# Substitutions in a minibinder against a Chloroflexales haloacid dehalogenase

The target was a haloacid dehalogenase from Chloroflexales.

Target sequence: MAISSYTAVLFDLDGTLTDPYTGISRTFLHTLSTLGQPLPDEATLRAWIGPPLHHTFRDHLNDEALAAEAVRVYRERYARLGMYENQVYPGIPELLTRLRSAGVTLYVATSKLIGPAQGILDHFALSPFFQGVVGATPDERLSTKSEVIAAVLTMLNPAARSNCVLVGDTTYDIEGARACNIPCIAVSYGYGTLSDLQAAQPLAIAHSVEELGSFLFDTPPTL

Starting binder sequence: MTPTEFIVSFFSDKTTKKQIAIVERLIEMLEDQIANGDEGKAAVGRINLKDHQEILAYLERKLAQ

In silico complex, binder last:
Amino acid sequence: MAISSYTAVLFDLDGTLTDPYTGISRTFLHTLSTLGQPLPDEATLRAWIGPPLHHTFRDHLNDEALAAEAVRVYRERYARLGMYENQVYPGIPELLTRLRSAGVTLYVATSKLIGPAQGILDHFALSPFFQGVVGATPDERLSTKSEVIAAVLTMLNPAARSNCVLVGDTTYDIEGARACNIPCIAVSYGYGTLSDLQAAQPLAIAHSVEELGSFLFDTPPTL
Amino acid sequence: MTPTEFIVSFFSDKTTKKQIAIVERLIEMLEDQIANGDEGKAAVGRINLKDHQEILAYLERKLAQ
């Protein structure tokens, strides 16, 4: 039986456990069309997977009132349809099963709104794997990646806190983990570009769910 | 590091009022975990809830100064 290098593993959701592109892209397009705004290209839509929703609309629209309305329109369609227009990356359930069987405690740390995040995990029957799920709150008491990671860390005993890792797919994950003084293994199969991930200097970059499993069990990355 | 020291250290860039708001949200999440989780999750939730209630009391006293 393989022994994990870590006592606890924190996972991002979008681009790490699930591929949300269809649901997120359709919901962005719906939102911008509803507000009479030009529709972005695919490259722009892909870049919008990961950042906090409020930041994306604020930056794109450069109008606080319009951005607030965009968030409201987005959340309605996403809750109704978008969150279900989703899929689990192949190999993830098997990896989570292996980690739990090895006694590893699992958490989700996502900048996605907690309601949809929990709903997605429930929809795909992934919720039983996780000791806890922390996501963004509608009232913004928790909103950034570092805030949600720190929240998970408060729930770990000291031994687990000193021997945990974040797994995520964007520079927001790497930077959030760094702010909390924990390592990050980046995955390249999600929405961060390889060059951006490399520049952000994560502990390691896994190019597949299989390689991620290798890093978590048999051959831990060099610190 | 105590749970209180941990929160104050990790959120040191926030005001005490913001730290209170964050801890209040975590307490809400832990209460939900206790109410809706299986017994294993609920047991861990009860331990964490006690710790976070102590943190909240500390922060509220600090704010009153």

All structures and outcomes here were computed, and none was measured in an experiment.

## Round 1: L26F and E28Q

Together, L26F and E28Q were predicted to weaken binding severely. In the starting binder, L26 rested against target A151, and E28 formed a salt bridge with target R141. The variant could not be placed reliably, so crowding by the larger ring and loss of the negative charge both remained possible causes.

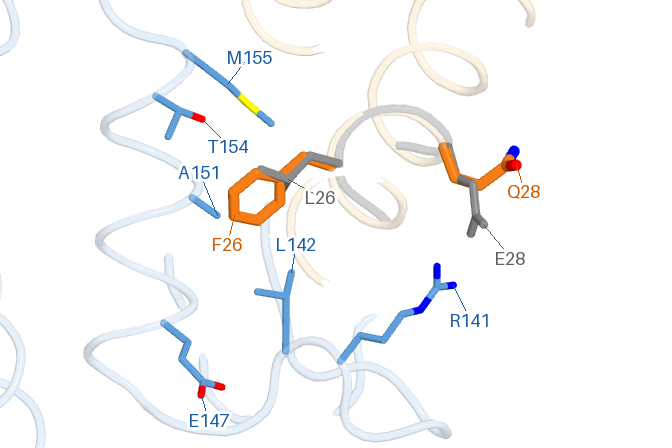
L26F and E28Q laid onto the earlier pose near target R141, A151 and M155, with old side chains gray, new ones orange and target residues blue. Only one of the repeated predictions is pictured each time, with dashes for its possible hydrogen bonds; some don't hold up in repeat predictions, and the text doesn't count them.

## Round 2: E28A

E28A alone was also expected to reduce affinity sharply. No trustworthy arrangement of the complex emerged, but alanine could not replace the carboxylate that had paired with target R141. The starting binder probably depended heavily on that charge pair.

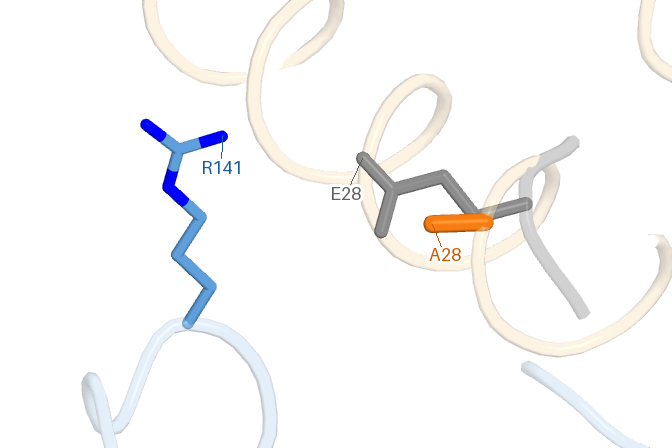
The binder's E28A substitution beside target R141.

## Round 3: K41Q and N48R

Combining K41Q with N48R was predicted to destabilize the complex greatly, so the starting design remained the parent sequence. From the binder's third helix, K41 had hydrogen-bonded to the target backbone at S127 and F130, and N48 to the backbone at M155. Such bonds depend on side-chain reach, which both substitutions altered, but the variant's placement was too uncertain to show what failed.

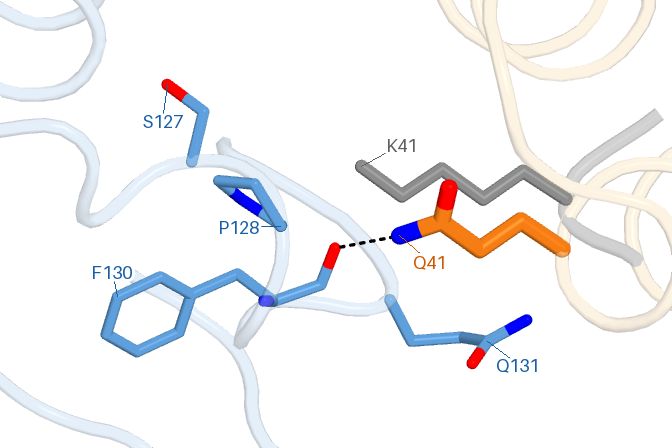
K41Q with target S127, P128, F130 and Q131.

## Round 4: H52T

H52T was predicted to strengthen binding and entered the parent sequence. Histidine had packed against target T154 and hydrogen-bonded to it, whereas threonine only grazed it. Meanwhile, binder N48 gained hydrogen bonds to target R161 and the backbone of T154 and L156, although binder K41 lost its backbone bonds. The benefit may have been indirect, with a smaller neighbor letting N48 settle differently in this sequence.

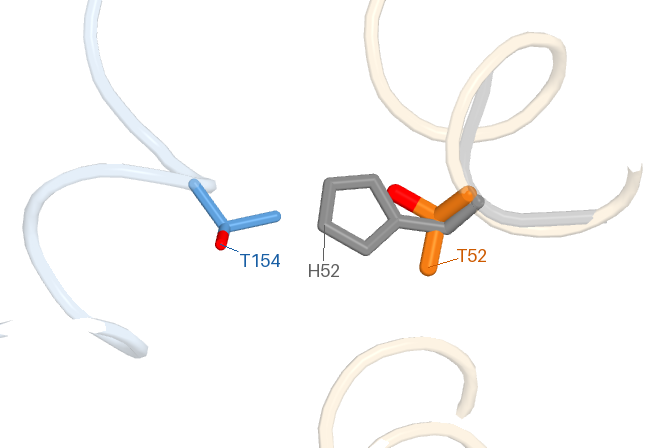
H52T beside target T154, with the old binder laid onto the new pose.

## Round 5: A21Q

Predicted binding was essentially unchanged by A21Q, which was not kept. Alanine and glutamine both lay against target R141 from the binder's second helix, and the added amide found no hydrogen-bonding partner on the target.

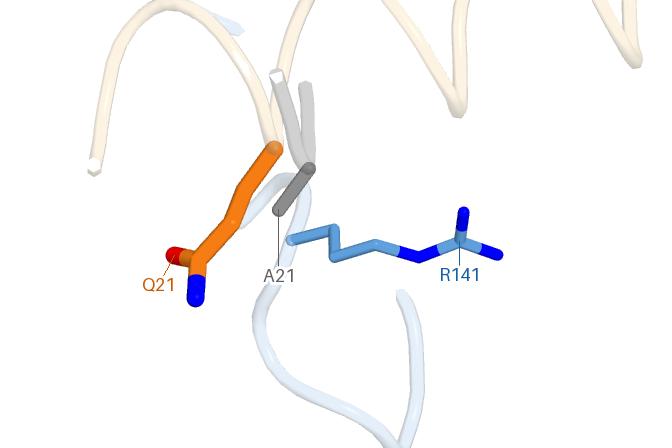
A21Q next to target R141.

## Round 6: F10I and G45N

The pair F10I and G45N was expected to hurt and was set aside. Binder F10 had contacted target A179 and C180, while isoleucine met A150 and C180. The new N45 only brushed target Q131. Binder N48 also lost its three recently acquired hydrogen bonds as K41 recovered its own. With changes so dispersed, neither substitution could be blamed individually.

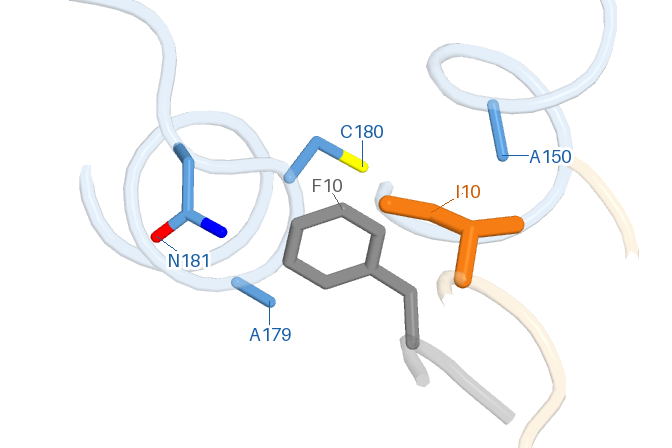
F10I among target A150, A179, C180 and N181.

## Round 7: L30V

L30V was predicted to impair binding, and leucine stayed. From the binder's second helix, L30 had packed against target M155, which valine, one carbon shorter, scarcely reached. A hydrogen bond from binder K18 to the backbone of target E140 also disappeared. This site appeared to need length as well as hydrophobicity.

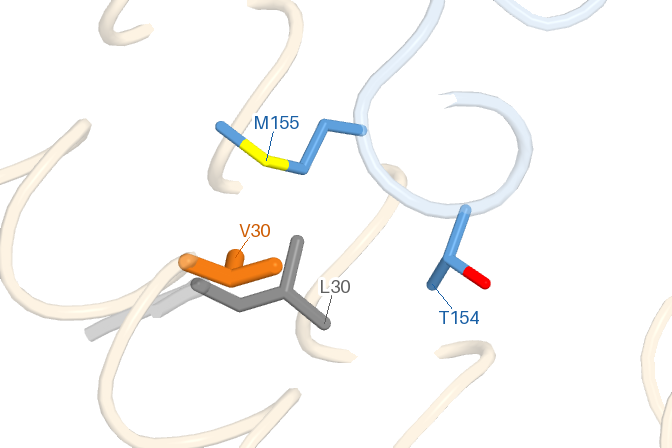
L30V facing target T154 and M155.

## Round 8: I7F

I7F was expected to enhance affinity and was carried forward. Isoleucine in the binder's first helix had made only glancing contact with target T154, whereas the phenyl ring packed against it. The binder also shifted, bringing its F6 onto T154 and its M1 backbone into a hydrogen bond with target R161, while giving up some contacts elsewhere. Fuller coverage of T154 plausibly outweighed those losses.

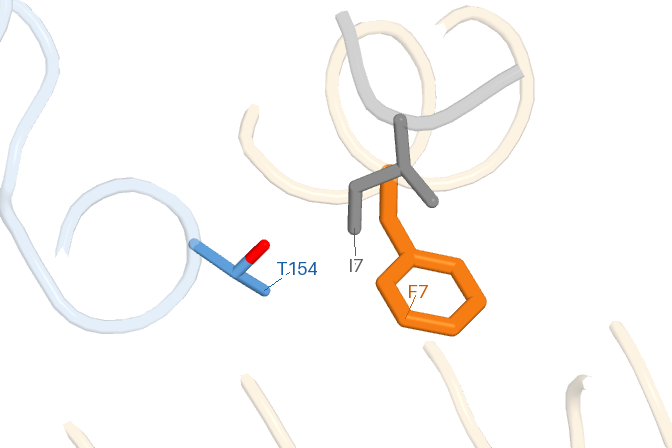
I7F alongside target T154.

## Round 9: R25A and G45N

A large gain in binding was predicted for R25A with G45N, and both joined the parent sequence. Binder R25 had lain against target T137 and R141, putting two positive charges close together. Alanine kept the R141 contact without that repulsion. Nearby, binder I22 and L26 now reached target L142, and binder M29 reached target I114.

On the third helix, N45 hydrogen-bonded to both the backbone and side chain of target Q131, which glycine had hardly touched. Charge relief, added hydrophobic packing and the new bonds could all have contributed.

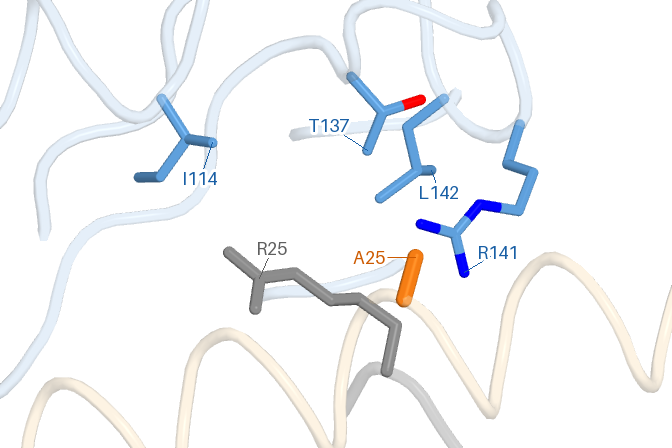
R25A with target I114, T137, R141 and L142.

## Round 10: F11R and A25W

F11R with A25W was predicted to destabilize the complex severely, and neither was retained. Binder F11 had covered target E147 and A150, but arginine kept only A150 and formed no salt bridge with the glutamate. W25 spread over target I114, T137, R141 and L142, yet this broader contact did not rescue the pair. Putting a charge into a packing site may have been costly, as may the tryptophan's bulk.

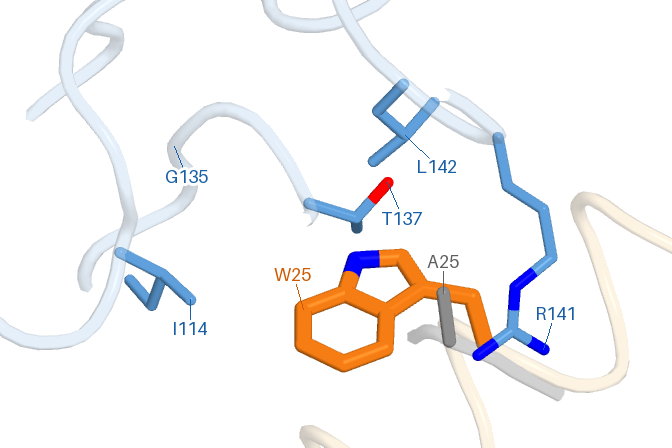
A25W among target I114, G135, T137, R141 and L142.

## Round 11: A21E

A21E was expected neither to help nor to hurt, leaving the parent sequence as it was. Like alanine, glutamate leaned on target R141 without forming a salt bridge. Merely placing an acid near that arginine seemed insufficient.

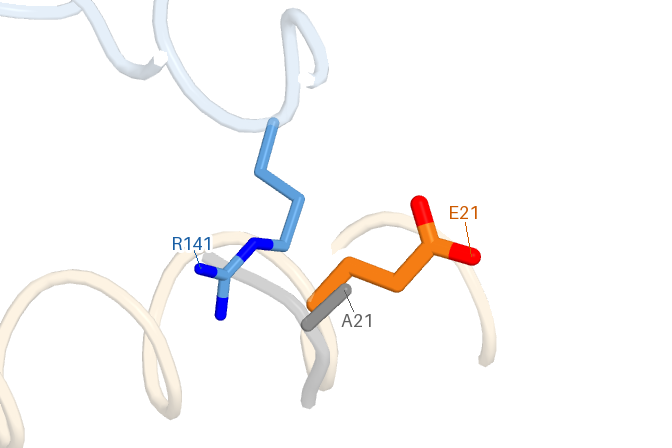
A21E beside target R141.

## Round 12: F11R and E28Y

Pairing F11R with E28Y was predicted to weaken binding greatly, and the variant was dropped. R11 again lacked phenylalanine's contact with target E147, while Y28 gave up the salt bridge to target R141 and made no lasting contact in return. Both rounds containing F11R fared very poorly, which cast suspicion on it, although neither isolated it.

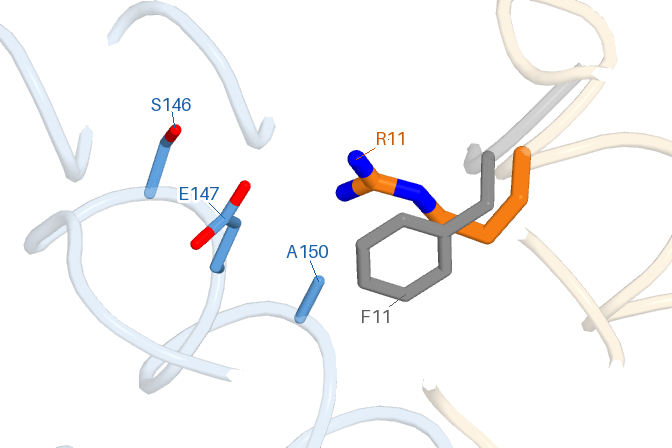
F11R near target S146, E147 and A150.

## Round 13: P3E and N48L

P3E plus N48L was expected to reduce affinity and was not adopted. Where proline had only skimmed the target, E3 gained a salt bridge with R161. L48 still packed against target M155 but could not make the hydrogen bond that N48 had by then formed with target Y107. Losing that bond, or changing the start of the first helix, may have cost more than the new bridge supplied.

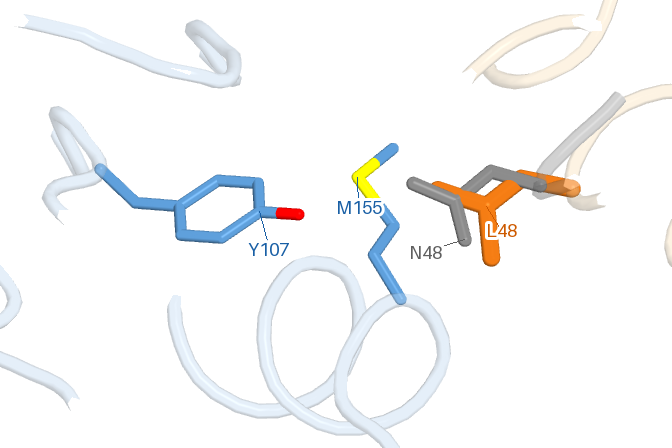
N48L with target Y107 and M155.

## Round 14: A25W and E28K

A25W and E28K together were predicted to impair binding, so the parent sequence stood. W25 extended beyond target R141 to T137 and P138, while K28, with its charge reversed, lost the bridge to R141. Binder L26 also came away from target L142, and binder M29 from target I114. Bulk at position 25 may have propped the helix off that hydrophobic surface, though its effect could not be separated from the charge reversal.

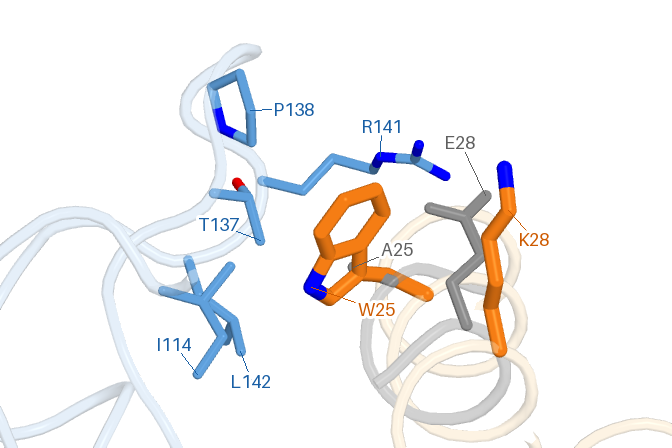
A25W and E28K near target I114, T137, P138, R141 and L142.

## Round 15: A21Q and I55S

No appreciable change in affinity was predicted for A21Q with I55S, and they were not carried forward. Q21 again lay against target R141, as alanine had. Binder I55 had only marginal contact with target T154, so there was probably little to lose when serine no longer reached it.

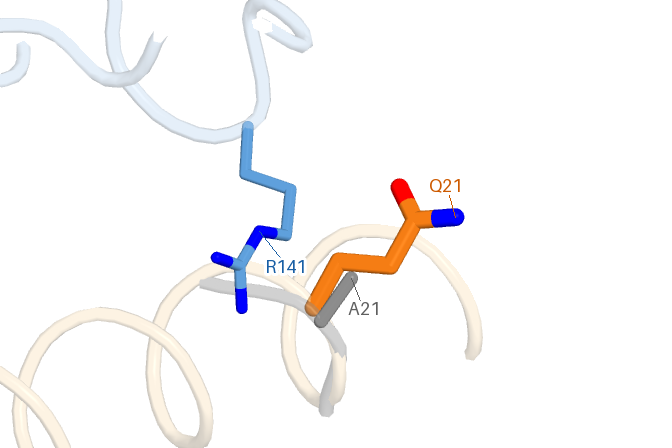
A21Q against target R141.

## Round 16: F10I and T52H

F10I with T52H was predicted to stabilize the complex, and the variant became the parent sequence. I10 kept phenylalanine's contact with target A150 and exchanged S146 and C180 for L153. T52 had no persistent target contact by this stage, and histidine restored both packing and a hydrogen bond to target T154. Binder L26 also gained target M155.

F10I had been part of an unfavorable pair in round 6, and removing H52 had been favorable in round 4. The value of these residues therefore seemed to depend on the surrounding sequence, and neither could be credited alone.

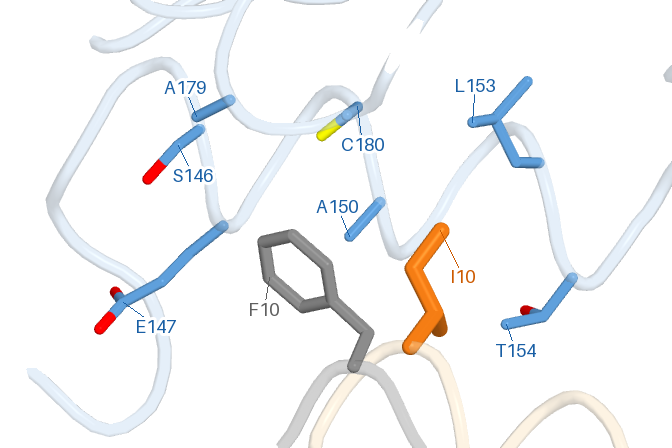
F10I among target residues including S146, A150, L153 and C180.

## Round 17: K14I and A25P

K14I and A25P left expected affinity about the same and were not kept. In the binder's loop, isoleucine lost lysine's salt bridge to target E147, while P25 added target T137 and L142 to the existing R141 contact. Binder E28 lost its bridge to R141, but binder E24 formed one instead. That exchange and the extra packing may have offset the losses.

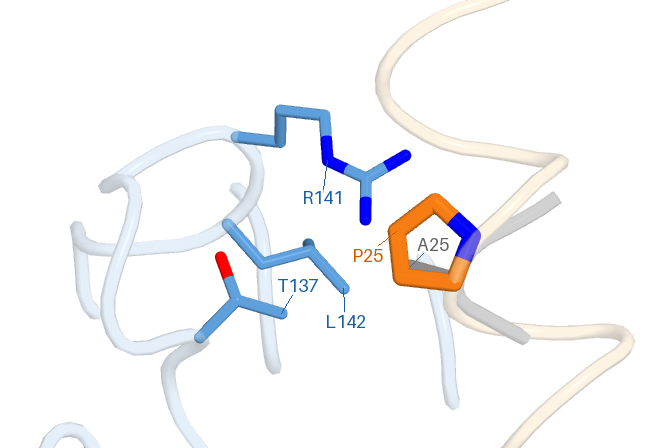
A25P beside target T137, R141 and L142.

## The best design and what the target wanted

The best design came from round 16 and differed from the start by I7F, F10I, R25A and G45N. It was predicted to bind far more strongly than the starting binder, with a confidently modelled interface.

Final binder sequence: MTPTEFFVSIFSDKTTKKQIAIVEALIEMLEDQIANGDEGKAAVNRINLKDHQEILAYLERKLAQ

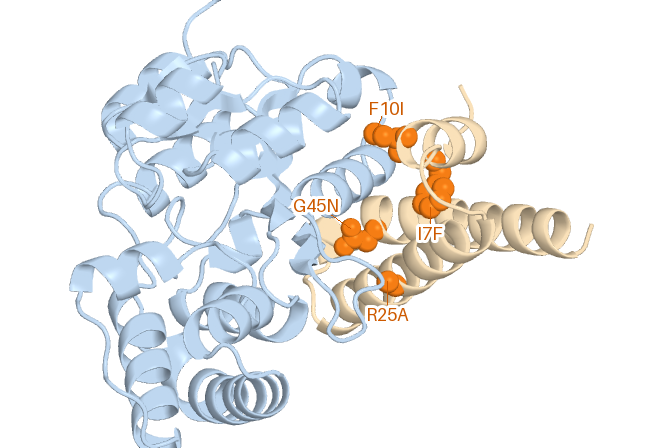
The whole final complex, with the target pale blue, the binder pale orange and side chains that differ from the start as orange spheres.

The predictions favored hydrophobic coverage of the target helix bearing A150, A151, L153, T154 and M155. Binder F6, F7, I10, F11, L26 and L30 supplied it, with an aromatic ring preferred at position 7 and leucine's reach at 30. Binder I22, L26 and M29 extended the packing across target L142, V134 and I114.

Around target R141, they favored a small, uncharged residue at binder position 25 and an acid able to form a salt bridge, normally E28. On the third helix they favored hydrogen-bonding side chains: K41 to the target backbone at S127 and F130, N45 to target Q131, N48 to the backbone of target M155 and, in the final context, H52 to target T154. Binder position 21 tolerated every replacement tried, and changes at 14 and 55 were tolerated within pairs.

The clearest things to avoid were leaving target R141 without an acidic partner and shortening binder L30. Paired substitutions also argued, less directly, against arginine at binder position 11, arginine or tryptophan at 25, and replacing N48.